Student: Which surface of the target, a PepSY-like (beta-lactamase-inhibitor-like) domain protein from Bacteroidota, does this 88-residue minibinder cover?

Target: MHRILQHIFHAGRKNPPKAVLDAFVAQYGESLNIEWLKENENYEAVFYKENTEIIAIFSASGVLLEQKFNLDLSLVTPPVAAQASAVGELMNLIEIDRQGKIYYEIIARDGMLDRYSLLLEENGTVLEKRKL

Starting binder: MSELEKIKKLAEGIMEELEESGRKDEQLKKVLKYIYNRAEDSESIKEFVSNRERMKFRIKILKNIAESYPSENLSELIELLEKVLKEN

Modelled complex:
């Protein structure tokens, strides 16, 4: 394998400290097949619970900073659906819970098949839009 | 070449295409990282597809991307992933 590609694929993979593992178990119980990543000073767990993919982000000291849920598209709310429709077709819906404050990250595809990632407040206000 | 090694090579090819073109496509890169690392960490193809719903979800994302991203490597990866999921 090319050395640069291996670095790209392996970037961020790291086992979390005990404080983070303990916080994970306290929040979600024990889980199998947790994928752990380190991003800056935080630890991200990617796992499955009750047919939903969850991404949980912890500080190094074990504080749960945010949870992301990969939701079925049918769960889109009207203000978020309006923003997706302004681009075109809704392709992916992620609900972000930052210690009780709700945001949405969506992917929408326009008529030229370009995909855009949008970060939205719960009320649909666009915070960020990026072409993929 | 084992199926796991084929999967890793196809993911590498797609990642290389993205890096060479300067495309950031974070959605595709995240899926490729998941697939590559799971293939690297698994001892068998059965282990690789053991969480069937996560793999199905990833395949769905790849298929949606493939509608707007013409890549022989991506088409081959999707076909191989569907094959191993069906057969295991």
């Amino acid at each position: 394998m090319h050395r640069i590609l291996q670095h790209i694929f392996h970037a961020g993979r790291k086992n979390p400290p005990k404080a983070v593992l303990d916080a994970f178990v306290a929040q979600y119980g024990e889980s199998l097949n947790i994928e752990w990543l380190k991003e800056n000073e935080n630890y991200e767990a990617v796992f499955y619970k009750e047919n939903t993919e969850i991404i949980a982000i912890f500080s190094a000291s074990g504080v749960l900073l945010e949870q992301k849920f990969n939701l079925d598209l049918s769960l889109v709310t009207p203000p978020v659906a309006a923003q997706a429709s302004a681009v075109g077709e809704l392709m992916n819906l992620i609900e972000i819970d930052r210690q009780g404050k709700i945001y949405y990250e969506i992917i929408a595809r326009d008529g030229m098949l370009d995909r855009y990632s949008l970060l939205l407040e719960e009320n649909g206000t666009v915070l960020e839009k990026r072409k993929l | 070449m084992s199926e796991l090694e084929k999967i890793k090579k196809l993911a590498e090819g797609i990642m290389e295409e993205l890096e060479e073109s300067g495309r950031k496509d974070e959605q595709l890169k995240k899926v490729l990282k998941y697939i590559y690392n799971r293939a690297e960490d698994s001892e068998s193809i059965k282990e690789f597809v053991s969480n069937r719903e996560r793999m199905k979800f990833r395949i769905k994302i790849l298929k949606n991307i493939a509608e707007s991203y013409p890549s022989e490597n991506l088409s081959e990866l999707i076909e191989l992933l569907e094959k191993v999921l069906k057969e295991n």

Tutor: It covers the target's N-terminal helix, around L5, I8 and F9, and a face of its strands running from E35 and Y48 to I107 and R115. The structures and every shift in binding here are computed, with no measurement to confirm them. Each trial changes the template, meaning the best binder so far.

Student: What does Q27F do in the binder's second helix?

Tutor: It ranks far worse. Q27 lies against target I107 and hydrogen-bonds to target R115. Phenylalanine is bulkier and cannot make that bond, which may be why no reliable complex emerges.

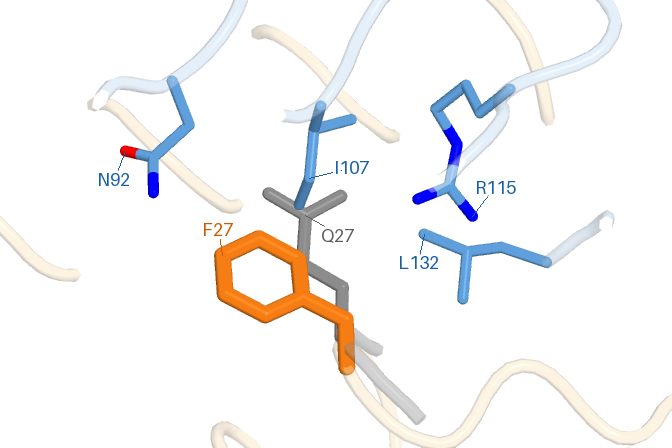
Q27F beside target N92, I107, R115 and L132, with the old side chain gray, the new one orange and target residues blue. Each close-up shows one of several predicted models, with close polar atoms joined by dashes; the text follows the consensus of the predictions, so the two can differ.

Student: And L32I+E53D?

Tutor: Predicted affinity holds about level, so the template stays. In helix 2, I32 rests on target F9, which leucine only grazed. In helix 4, the shorter D53 still meets target Y48. Both changes preserve the side chain's chemistry.

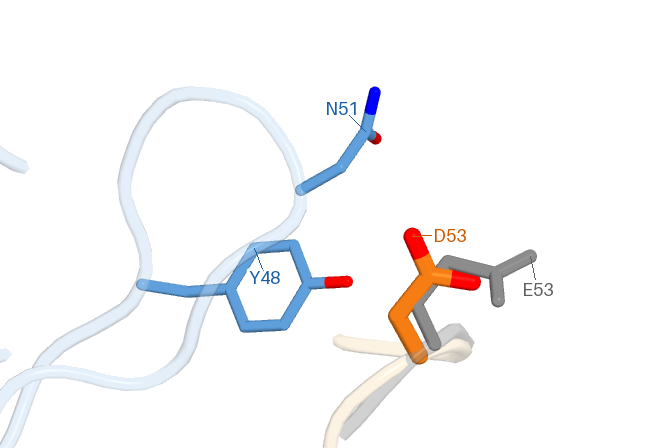
E53D with target Y48 and N51.

Student: How does D25G+E67L fare?

Tutor: Predicted affinity falls sharply. Binder D25, in a loop, forms a salt bridge with target R115, and E67, in helix 4, forms one with target R109. Both charges disappear and the binder's placement becomes uncertain, but neither change can be singled out.

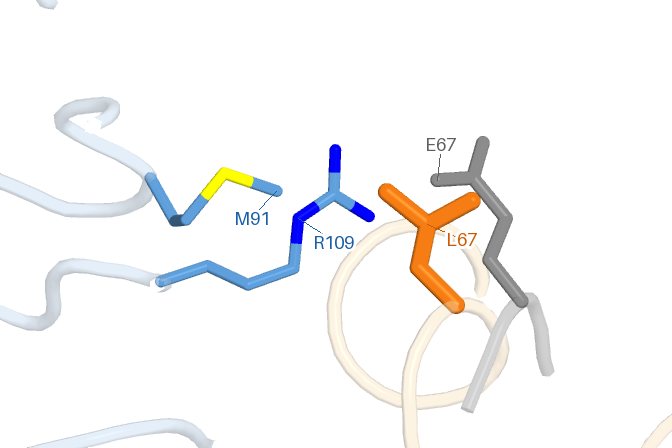
E67L with target M91 and R109.

Student: What about E67D?

Tutor: It ranks about the same and is not kept. Aspartate still pairs with target R109, so that bridge seems to tolerate a shorter acid.

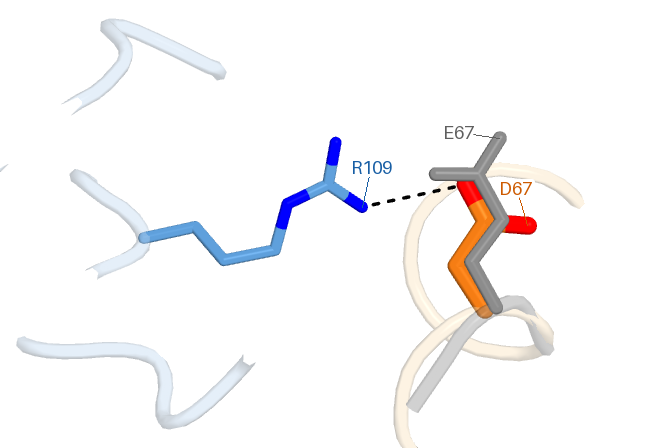
E67D with target R109.

Student: What happens with A11Y+Q27M?

Tutor: Predicted affinity decreases. A11, in helix 1, brushed target F9, whereas tyrosine finds no steady partner. M27 touches target N92 and I107 but lacks the hydrogen bond to R115. The binder shifts, and its M15 leaves target L5 and I8. New salt bridges elsewhere apparently do not compensate.

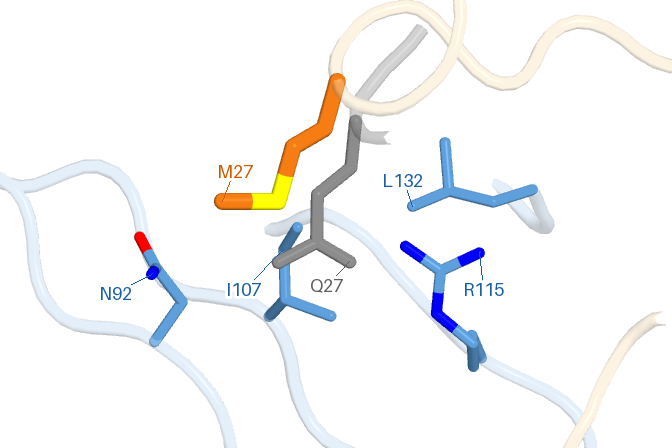
Q27M with target N92, I107, R115 and L132.

Student: And D25L+R54F?

Tutor: That pair ranks worse. L25 gives up the bridge to target R115. In helix 4, R54 bridged target E35 and E53, while F54 sits against target E53, I54, I55, N70 and I94. The whole binder docks differently, so this says little about phenylalanine in the original arrangement.

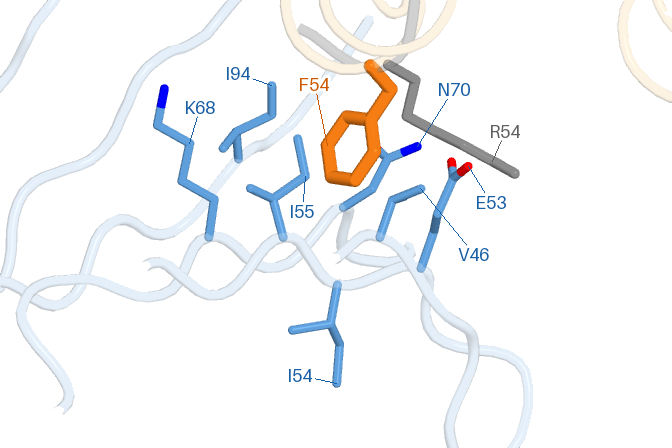
R54F, with the old binder laid onto the new pose, among target V46, E53, I54, I55, K68, N70 and I94.

Student: What comes of Q27N+N64E?

Tutor: Predicted affinity drops steeply. Asparagine keeps the amide at 27 but may be too short to reach target R115. N64, in helix 4, rested on target M91, and its replacement could also matter. There is no trustworthy docked structure to inspect.

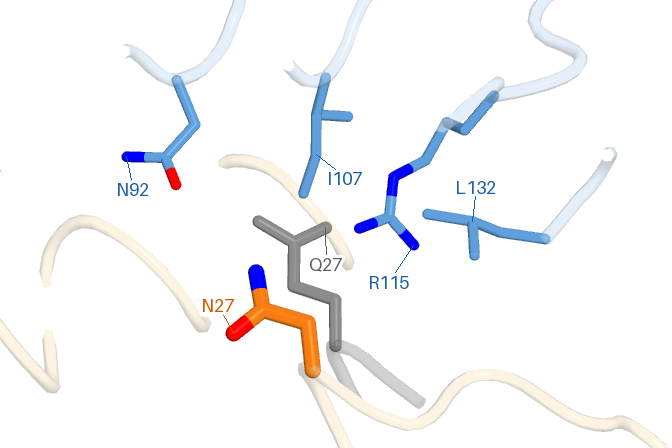
Q27N with target N92, I107, R115 and L132.

Student: What does Y34H do?

Tutor: Predicted affinity rises, making this the new template. The tyrosine, in helix 2, hardly reached target E35. Histidine hydrogen-bonds to it and nestles against target L37 and V46, so a smaller polar ring seems to suit this partly acidic, partly greasy patch. Binder K30 also gains a bridge to target E44, though binder N37 and E40 lose hydrogen bonds to target R13 and H10.

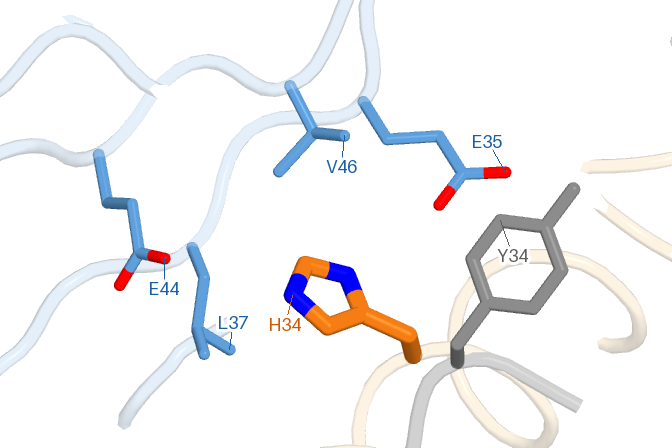
Y34H with target E35, L37, E44 and V46.

Student: And D25H?

Tutor: It ranks much worse. Aspartate paired with target R115 and touched L132, and with histidine no dependable binding mode appears. This change stands alone, and glycine and leucine here also belonged to poorer designs, suggesting that the negative charge matters.

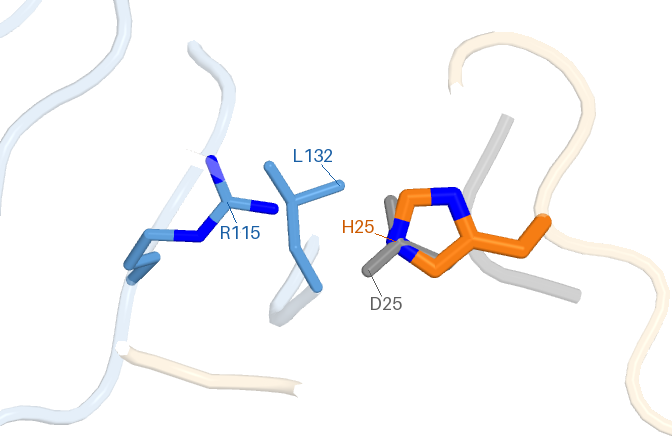
D25H with target R115 and L132.

Student: How about E12I+E26P?

Tutor: Predicted affinity falls. In helix 1, I12 contacts target L5, where glutamate contacted F9. Early in helix 2, P26 loses glutamate's salt bridge to target R130. That loss is a plausible cause, but binder M15 also comes off target F9.

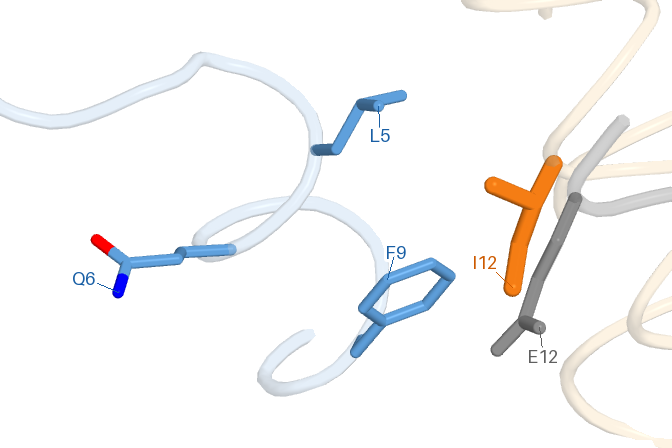
E12I with target L5, Q6 and F9.

Student: What does K30R bring?

Tutor: The ranking hardly moves, and the template stands. In helix 2, lysine touched target L37 and bridged E44, while arginine sits near the similarly charged target K68. That looks unfavorable, so the contacts do not explain the tie.

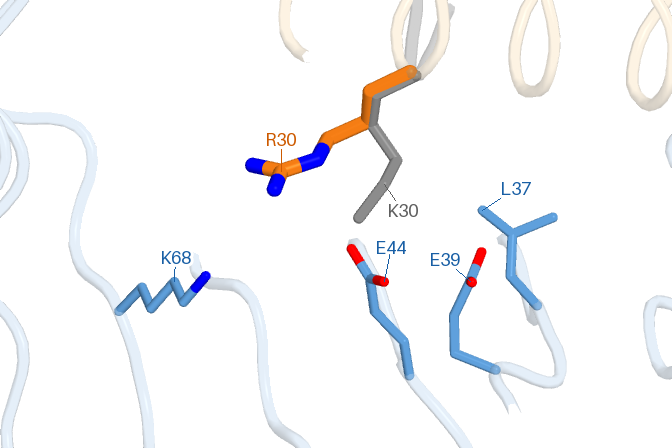
K30R with target L37, E39, E44 and K68.

Student: And S68E, in helix 4?

Tutor: Predicted affinity is essentially unchanged, so serine stays. Glutamate trades a hydrogen bond to the backbone of target L113 for a salt bridge with target R115, perhaps an even exchange.

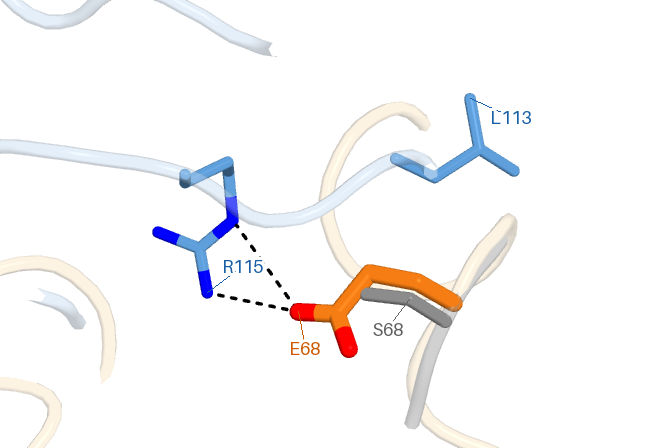
S68E with target L113 and R115.

Student: What about N51S+N64D?

Tutor: This ranks better and becomes the template. In the loop before helix 4, S51 has less contact with target Y48 than asparagine had, and D64 stays on target M91. An acid might suit the nearby target R109, but no new bridge appears, leaving the gain unexplained.

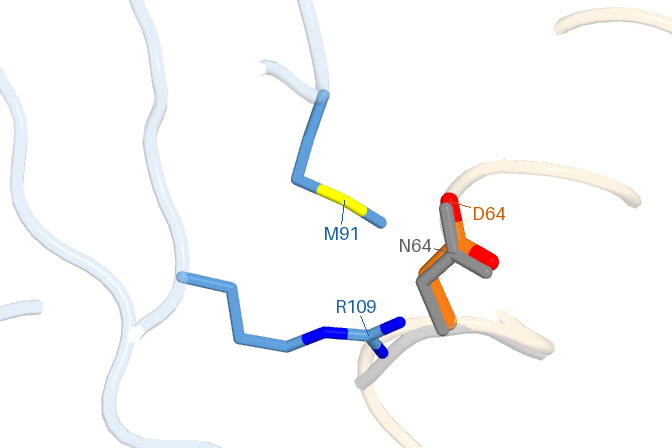
N64D with target M91 and R109.

Student: How does E43K+R54L turn out?

Tutor: Predicted affinity increases, and both changes carry forward. Loop position 43 has no lasting target contact either way. R54 bridged target E35 and hydrogen-bonded to the backbone of target N33 and V46. Leucine instead settles against target V46, Y48 and E53, while binder H34 loses its bond to E35. Nonpolar packing may be worth more here than those polar links, though K43 also alters the binder's charge and could contribute.

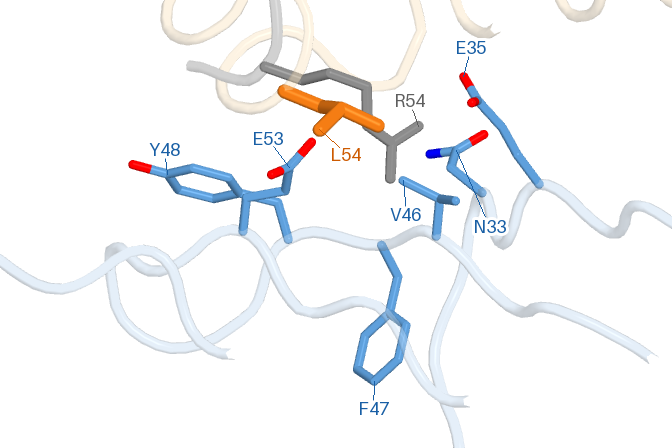
R54L with target N33, E35, V46, F47, Y48 and E53.

Student: And Y36R+I65Y?

Tutor: The design ranks worse. In helix 2, R36 keeps tyrosine's contact with target F9 but brings a positive charge close to target R13. In helix 4, Y65 leans on target R115 as isoleucine did. Repulsion is a possible cause, though the larger ring is not tested separately.

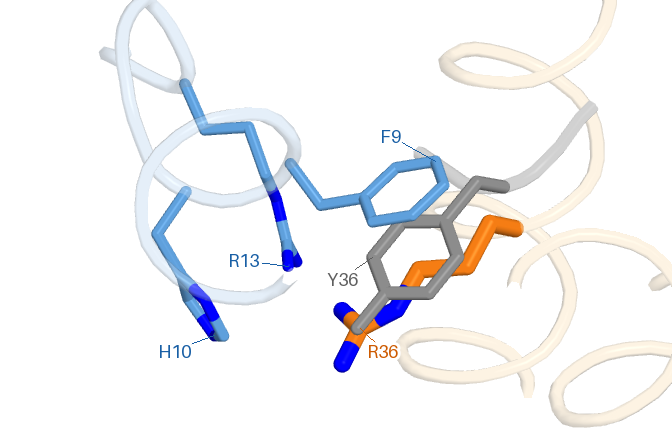
Y36R with target F9, H10 and R13.

Student: What about S51F+L54R?

Tutor: Predicted affinity decreases. F51 keeps serine's contact with target N33 and adds Y48. R54 recovers its bridge to target E35 but gives up leucine's packing on target V46 and E53. This fits a preference for leucine, although F51 may share the responsibility.

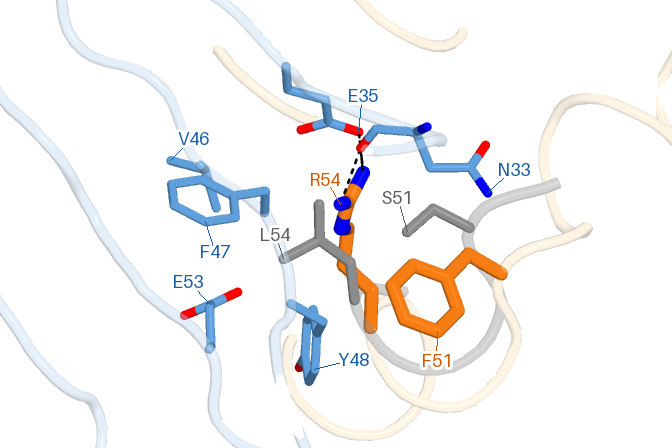
L54R and S51F with target N33, E35, V46, F47, Y48 and E53.

Student: Which design comes out on top?

Tutor: The template carrying Y34H+E43K+N51S+R54L+N64D. It ranks far better than the start, and its interface is modelled with confidence.

Final binder: MSELEKIKKLAEGIMEELEESGRKDEQLKKVLKHIYNRAEDSKSIKEFVSSRELMKFRIKILKDIAESYPSENLSELIELLEKVLKEN

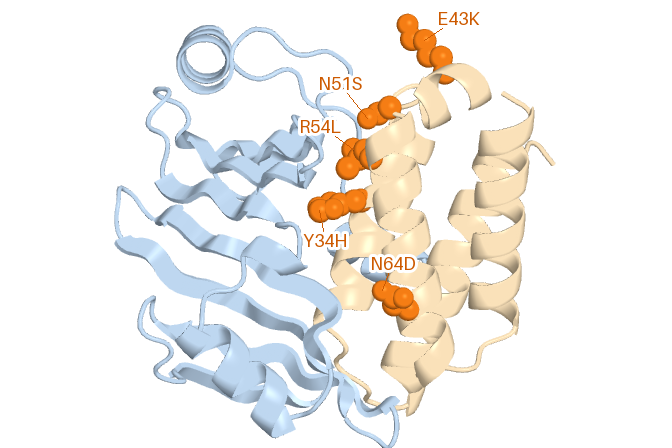
The whole final complex, with the target pale blue, the binder pale orange and side chains that differ from the start as orange spheres.

Student: So what does this target want from a binder?

Tutor: The predictions favor an acid at binder 25 and glutamine at 27, both facing target R115. Acids at 26 and 67 meet target R130 and R109, with either length tolerated at 67. Binder M15 and Y36 supply nonpolar contact with the target's N-terminal helix. Near target V46, the predictions favor histidine at 34 and, less certainly, leucine at 54. K43, S51 and D64 belong to the best design, but their separate value is unknown.

Above all, they argue against replacing D25 or Q27. Paired changes also caution against removing the acids at 26 and 67 or placing a positive charge beside target R13. An added salt bridge does not by itself guarantee higher predicted affinity.